# Minibinder interface with glutamyl-tRNA amidotransferase

The target is glutamyl-tRNA amidotransferase from the Parcubacteria group.

Target sequence: MALYDTIRQDMTNALKQKDEFRLGVLRMLVAALQNQEIEKHAKLVKSGKEPEPLNDEEVMAVIDRETKKRKEVAMGYEQAGRPDASSQEFAEAKILQMYLPERMHGDELRFAVKALYESVPETDRLQFGKVMQKISENLRGKADMSEVSVVLRELMQAR

Starting binder: DFIREVVRELREALRRAKGMSAEERREFYREFFRRIAGEFGLPVPERLEYLLDFHDRLVEDMEIFGEEEFDEMLRRYIELLFLYFKILA

Modelled complex:
Amino acid sequence: MALYDTIRQDMTNALKQKDEFRLGVLRMLVAALQNQEIEKHAKLVKSGKEPEPLNDEEVMAVIDRETKKRKEVAMGYEQAGRPDASSQEFAEAKILQMYLPERMHGDELRFAVKALYESVPETDRLQFGKVMQKISENLRGKADMSEVSVVLRELMQAR
Amino acid sequence: DFIREVVRELREALRRAKGMSAEERREFYREFFRRIAGEFGLPVPERLEYLLDFHDRLVEDMEIFGEEEFDEMLRRYIELLFLYFKILA
Repeated sequence: MALYDTIRQDMTNALKQKDEFRLGVLRMLVAALQNQEIEKHAKLVKSGKEPEPLNDEEVMAVIDRETKKRKEVAMGYEQAGRPDASSQEFAEAKILQMYLPERMHGDELRFAVKALYESVPETDRLQFGKVMQKISENLRGKADMSEVSVVLRELMQAR
Repeated sequence: DFIREVVRELREALRRAKGMSAEERREFYREFFRRIAGEFGLPVPERLEYLLDFHDRLVEDMEIFGEEEFDEMLRRYIELLFLYFKILA
């Protein structure tokens, strides 16, 4: 079952179970997915192509974006001395993150980035942009790209 | 104005479609698209299948979302629909 269908089924289940908190989060996510789907449609139509639904990678990208928004808002509440509101936003982010695959962190991420860096031809290894592009193609959806960037810069500086 | 009227018509069409089988809803939507395109002098695209699937999801969403949220969803969809008819014509 496609990820979008799973999310919609979970939204219907939250309604049936009267899980108002989960329902609210999932309604917001489905609305964001609809917006993204409409934007994808508009781009395809303008390019003379047939409309397509979102694929799982596109759905995960929306989930990533919405999760980041909640974490940023939560940090703002924390800085404003509003811990209850901060905790609410983090709880929403946690629900969203459950739809994402487990992500690489720490030493696992460092090993993966290093291996990919070493797979790039030496002629390209001095160009951060080319190396980052290669790594992101392989790690999109499996790791936080801002973490990847930090690790890659650290790796390239050690040389 | 104009988009508001089409949203109103689509909302009523979706309400009527709610009691139909999936196949009945798809035929009902094809007739709806044909009528709307004709009213505005737009050609009807030959392939509407993805839009029909999108309509089925809108029927489900009508039962789940609040009225204001749903009307905004319909507004964005109607704007895409007119772009679709205009460009694919």

All structures and effects on binding here are a model's predictions, not measurements.

## Binder contacts around target His41 and Pro51

Trial 1. Tyr50→Arg, Glu69→Leu and Tyr77→Pro in the binder produce much looser predicted binding than the parent, the best design so far. In the parent, Tyr50 hydrogen-bonds to target Glu37 and His41 and lies against the target's Pro51–Pro53 stretch. Binder Glu69 forms a salt bridge with target Arg27, while Tyr77 only grazes target Ile38. The variant cannot be placed reliably, but proline inside helix 4 plausibly disrupts the binder's fold.

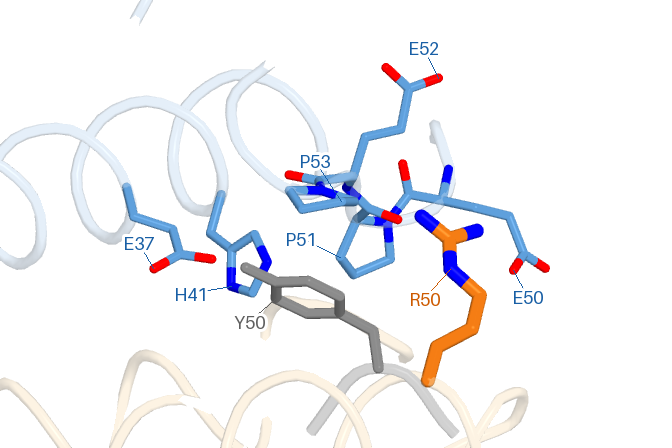
Tyr50→Arg laid onto the parent's pose near target Glu37, His41 and Pro51, with the old side chain gray, the new one orange and target residues blue. In every panel, a dashed line is a polar contact in that particular model; some don't hold up in repeat predictions, and the text doesn't count them.

Trial 2. Arg47→His, Arg76→Tyr and Tyr84→Trp get a predicted call of much worse. The parent's Arg47 pairs with target Glu50, its Arg76 hydrogen-bonds to target Asn35, and its Tyr84 rests on target Val45 and Pro51. Lost charge or added bulk could be responsible, but no dependable pose emerges to tell them apart.

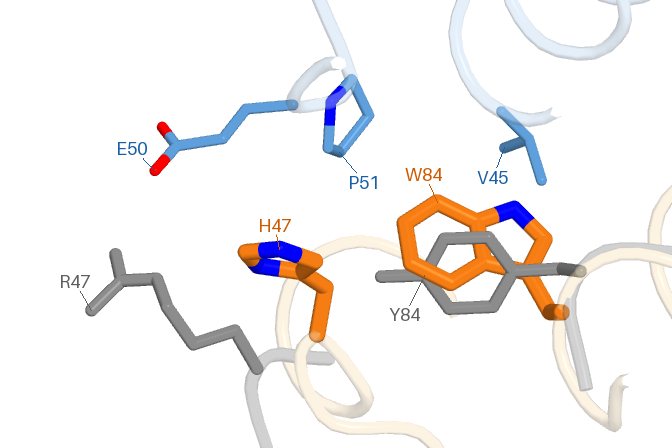
Tyr84→Trp and Arg47→His beside target Val45, Glu50 and Pro51.

Trial 3. In the Glu60→Leu, Tyr84→Glu variant, the modelled bond with the target is far weaker than in the parent. The pose is again uncertain. Leucine cannot keep binder Glu60's salt bridge to target Arg8, and glutamate probably suits the nonpolar target pair Val45 and Pro51 poorly.

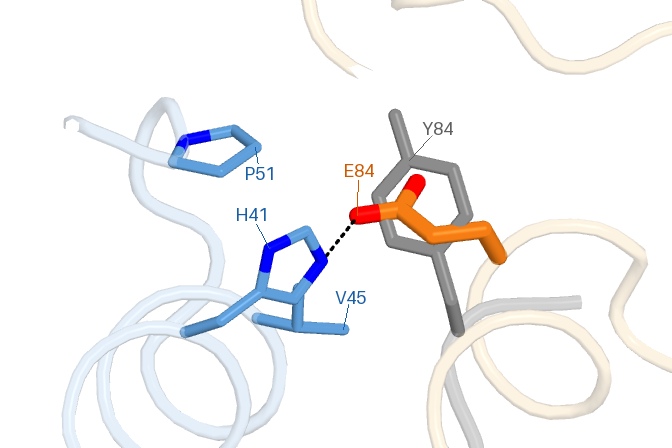
Tyr84→Glu beside target His41, Val45 and Pro51.

Trial 4. Tyr50→Phe produces tighter predicted binding and is carried forward. Without the hydroxyl, the binder's ring stays against target His41 and Pro51 but gives up its hydrogen bonds and its contact with target Glu37, Glu52 and Pro53. Those losses do not explain a gain. Possibly the hydrogen bonds did not repay the cost of taking the hydroxyl out of water.

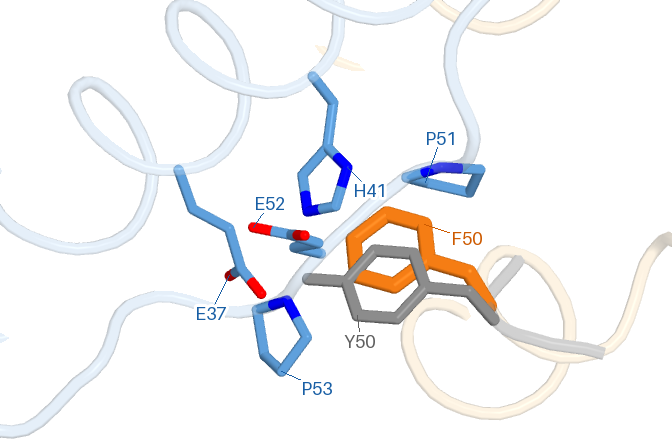
Tyr50→Phe among target Glu37, His41 and Pro51.

Trial 5. Leu80→Phe with Leu88→Met gets a predicted call of better, and both join the parent. In helix 4, Phe80 keeps leucine's contacts with target Ile38, His41 and Ala42 and extends to Val45. Binder position 88 makes no lasting contact before or after, and the bridge from binder Glu69 to target Arg27 lapses. Wider nonpolar coverage by the ring is a likely explanation, though it is not tested alone.

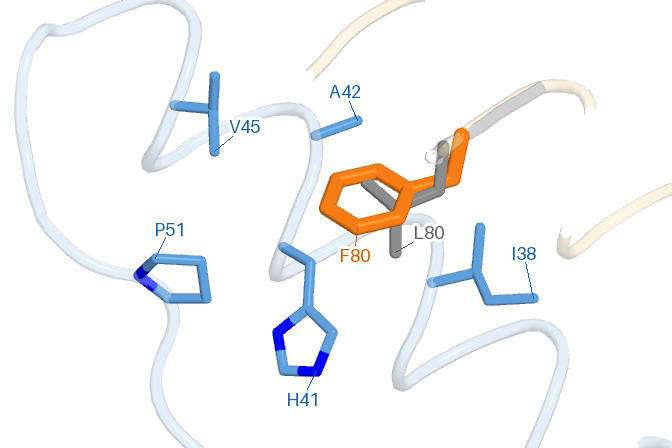
Leu80→Phe against target Ile38, His41, Ala42 and Val45.

## Binder helix 3 and the following loop

Trial 6. In the Phe54→Lys, Glu69→Asp, Tyr84→His variant, the predicted bond is far weaker than in the parent. Lys54 trades packing against target Gln34 and Ile38 for a salt bridge to target Glu37. His84 keeps target Pro51 but loses Val45, and Asp69 gives up a faint contact with target Arg27. The new charge pair apparently cannot make up for the lost packing.

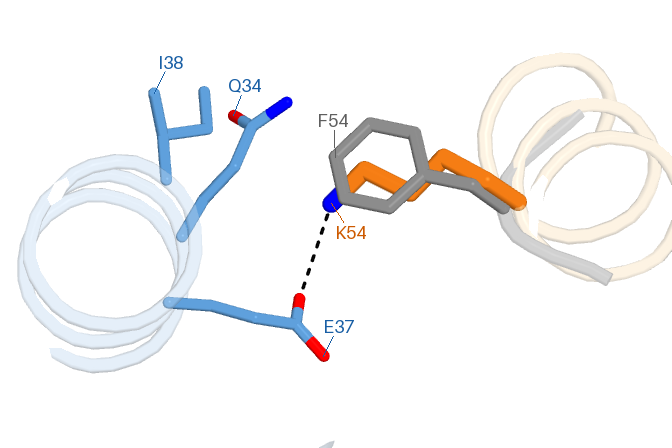
Phe54→Lys near target Gln34, Glu37 and Ile38.

Trial 7. Phe54→Met, Gly66→Pro and Ile87→Val produce tighter predicted binding, and all are kept. Met54 meets target His41 instead of Gln34 and Ile38, so the old ring's contacts are not essential. Pro66 gains contact with target Arg27 as binder Ile64 loses it, and proline may also stiffen this loop. The smaller Val87 keeps target Val45 and releases Lys46. The credit cannot be divided among them.

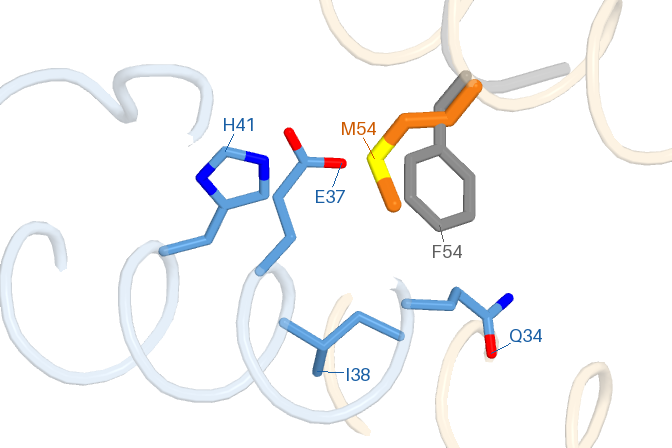
Phe54→Met near target Gln34, Ile38 and His41.

Trial 8. Asp61→Lys with Glu69→Ser gets a predicted call of much worse. Binder Asp61 forms a salt bridge with target Arg8, whereas Lys61 lies against target Met28 in a different binding pose. Ser69 loses an already marginal contact with target Arg27. Reversing the charge that faces target Arg8 probably dislodges the binder.

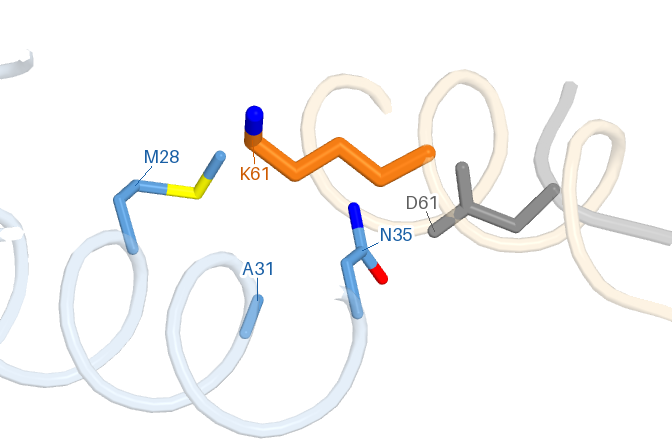
Asp61→Lys near target Met28, Ala31 and Asn35, with the old binder laid onto the new pose.

## Binder helix 4 along target Asn35 to Lys46

Trial 9. In the Arg76→Tyr, Leu83→Glu variant, the computed bond is weaker than in the parent. Tyr76 touches target Asn35 and Ile38, and its hydrogen bond goes to target Glu39 rather than Asn35. Leu83 covers target Ala42 and Lys46, but Glu83 only brushes Lys46, despite their opposite charges. Binder Met73, Phe80 and Tyr84 also lose contacts, suggesting that the helix sits less snugly.

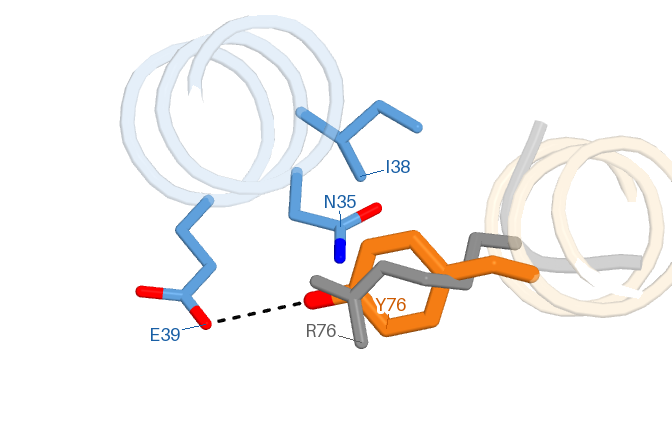
Arg76→Tyr beside target Asn35, Ile38 and Glu39.

Trial 10. Arg76→Ala produces roughly equivalent predicted binding and is not adopted. Alanine loses the hydrogen bond to target Asn35 and only skims that residue and Ile38. The bond therefore seems dispensable, which points to the change at binder position 83, or tyrosine's bulk, as the trouble in trial 9.

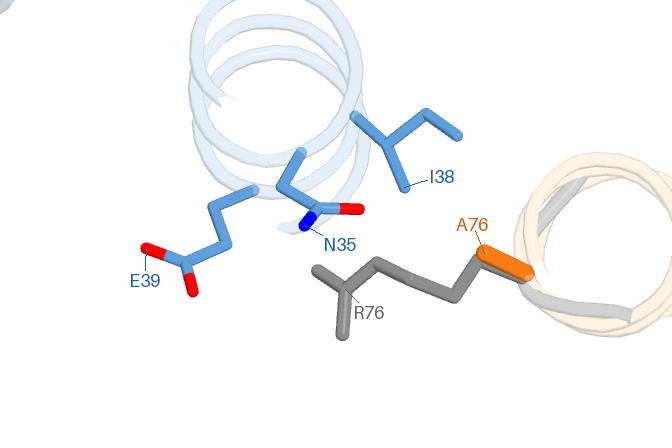
Arg76→Ala beside target Asn35, Ile38 and Glu39.

Trial 11. Arg57→Leu, Phe80→Gln and Val87→Leu get a predicted call of much worse. Leu57 still touches target Arg8 but loses the backbone hydrogen bond there and the salt bridge to target Glu37. The binder slides: Gln80 leaves target His41, Ala42 and Val45 to hydrogen-bond with Gln34 and Asn35, and Leu87 moves from target Val45 toward Ile38, Glu39 and Ala42. Replacing the ring with a polar amide may remove what holds helix 4 in register.

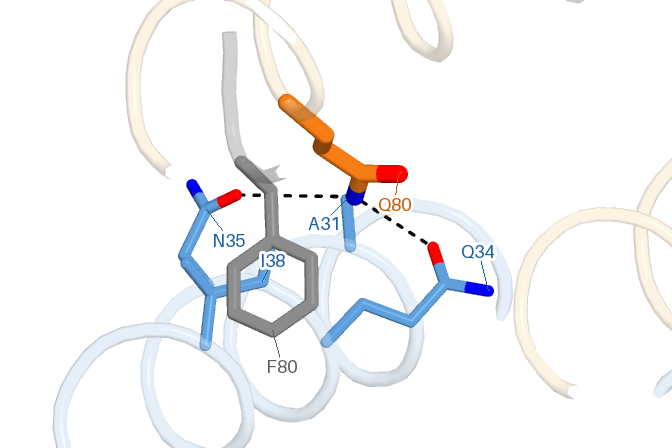
Phe80→Gln near target Gln34, Asn35 and Ile38, with the old binder laid onto the new pose.

Trial 12. In the Arg47→Lys, Phe80→Tyr variant, the predicted bond is about as strong as in the parent, which stays. Lys47 preserves the salt bridge to target Glu50. Tyr80 keeps target His41 and Ala42 and touches Ile38 in place of Val45. Retaining the charge and the aromatic ring seems sufficient.

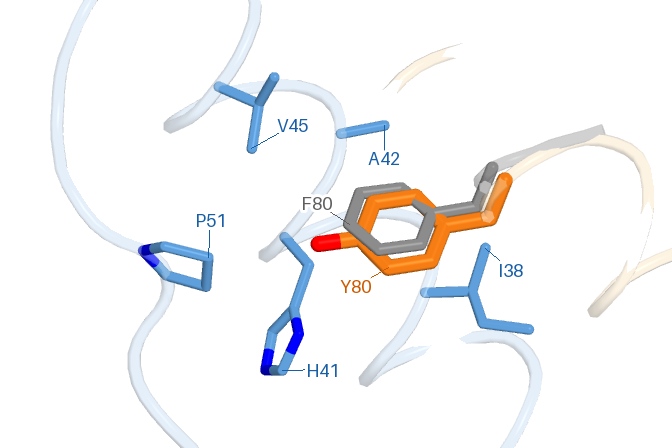
Phe80→Tyr against target Ile38, His41, Ala42 and Val45.

## Around target Arg8, Gln34 and Glu37

Trial 13. Arg57→Glu produces about equivalent predicted binding and is not kept. The salt bridge to target Glu37 becomes a close approach of like charges, and binder Met73 loses target Gln34. However, Glu57 stays against target Arg8 and both touches and hydrogen-bonds to target Tyr4. These contacts may offset the repulsion.

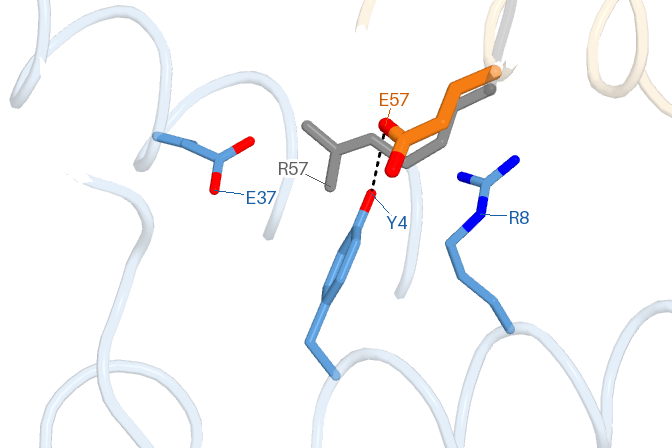
Arg57→Glu among target Tyr4, Arg8 and Glu37.

Trial 14. Met73→Ser gets a predicted call of worse. Methionine lies against target Gln34 from helix 4, while the short serine hardly reaches it. Binder Arg47 also loses target Glu50, although binder Asp61 gains a hydrogen bond to target Gln34 and binder Ile64 regains target Arg27. A long nonpolar side chain presumably fills this space better and may support the helix.

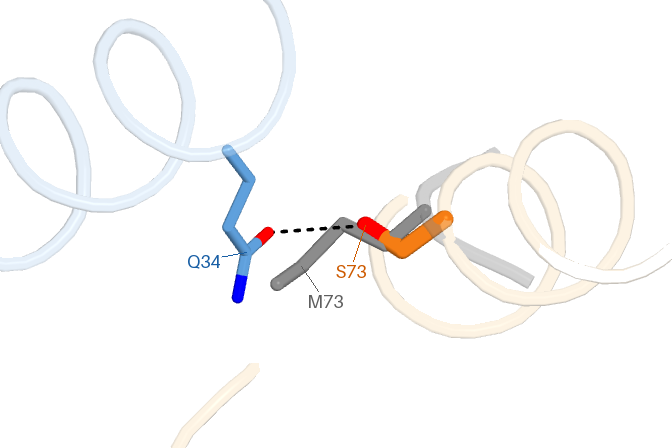
Met73→Ser beside target Gln34.

Trial 15. In the Arg25→Lys, Tyr77→Phe variant, the modelled bond is stronger, and this becomes the parent. Position 25, in helix 2, stays clear of the target. Phe77 lightly touches target Gln34 as well as Ile38, which tyrosine also grazes. Binder Met73 gains a backbone hydrogen bond with target Gln34, while binder Arg47 and Met54 lose packing. These small shifts do not clearly explain the gain.

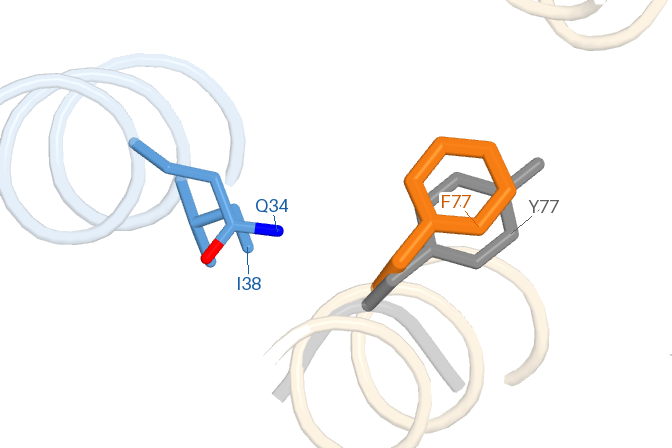
Tyr77→Phe near target Gln34 and Ile38.

## The end and flanks of binder helix 4

Trial 16. Tyr84→Ser with Val87→Lys produces much looser predicted binding. In this parent, Tyr84 rests on target Pro51 and hydrogen-bonds to target Glu50, whereas serine merely grazes target Val45. Lys87 keeps valine's contact with target Val45 but brings a charge to a nonpolar spot. Binder Phe80 also loses target Pro51, so this end of the interface probably loosens.

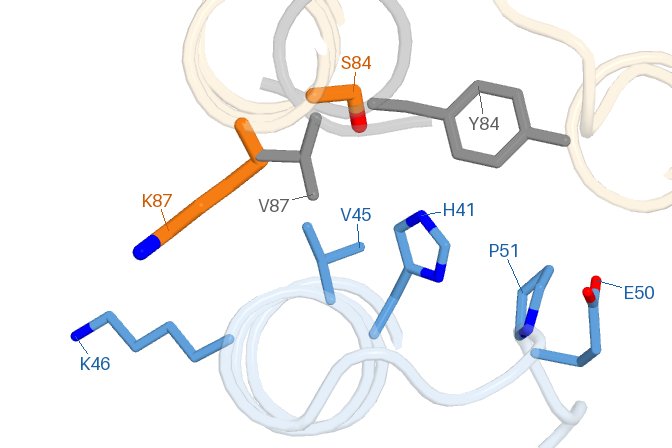
Tyr84→Ser and Val87→Lys near target Val45, Glu50 and Pro51.

Trial 17. Glu79→Lys gets a predicted call of worse. Neither side chain makes a persistent contact with the target, so contacts do not explain the result. The charge reversal may upset interactions within the binder.

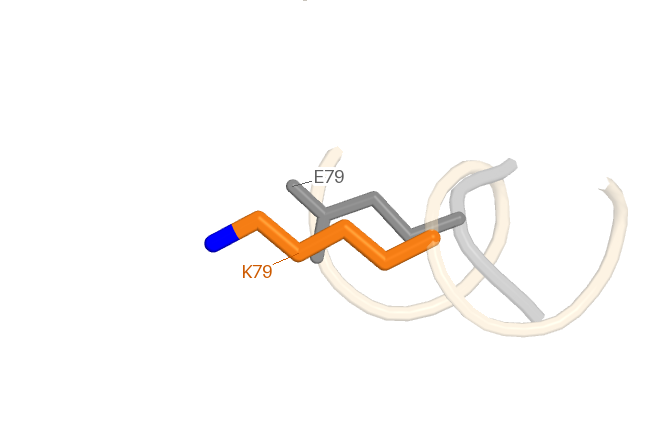
Glu79→Lys, with no target residue close enough to draw.

Trial 18. In the Asp71→Tyr variant, the predicted bond is about as strong as in the parent, which stays. Neither residue engages the target, so the added ring presumably has nothing to cover.

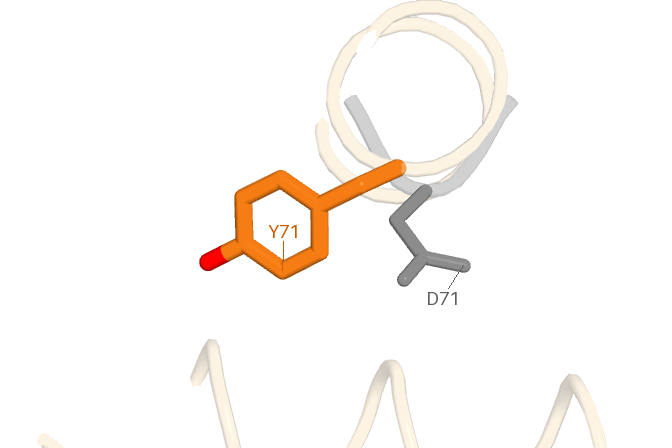
Asp71→Tyr, with no target residue close enough to draw.

## The whole interface

The best design comes from trial 15 and is predicted to bind far better than the start, with a confidently modelled interface. It carries Arg25→Lys, Tyr50→Phe, Phe54→Met, Gly66→Pro, Tyr77→Phe, Leu80→Phe, Ile87→Val and Leu88→Met.

Final binder: DFIREVVRELREALRRAKGMSAEEKREFYREFFRRIAGEFGLPVPERLEFLLDMHDRLVEDMEIFPEEEFDEMLRRFIEFLFLYFKVMA

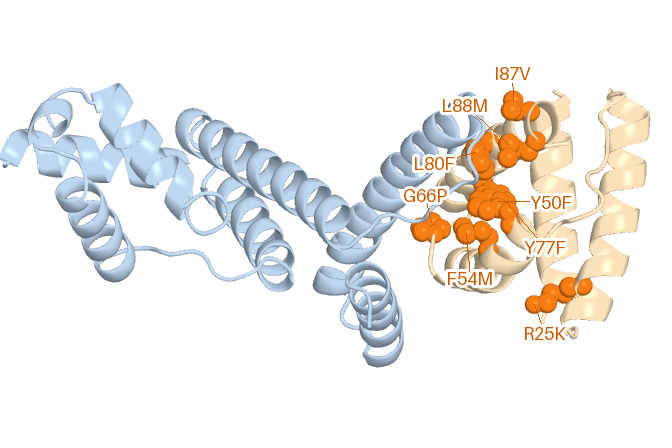
The final complex, with the target pale blue, the binder pale orange and side chains that differ from the start as orange spheres.

The predictions favor nonpolar cover over target His41, Ala42, Val45 and Pro51. On the binder, that means phenylalanine at 50, an aromatic ring at 80, leucine at 83, tyrosine at 84 and a compact valine at 87, with Met88 reaching target Val45 in the final model. Every variant replacing Tyr84 fares far worse in prediction, though each carries other substitutions too.

Further along, the predictions favor acidic binder residues at 60 and 61 facing target Arg8, and a long nonpolar side chain at 73 by target Gln34. Binder Ile64, Phe65 and Pro66 cover the patch around target Met11, Arg27 and Val30. Binder position 57 tolerates either charge, and 76 tolerates alanine.

The predictions argue against lysine at binder position 79 and serine at 73. From combined substitutions only, they also argue against a positive charge at 61, proline within helix 4, and trading nonpolar packing for charged or small polar side chains.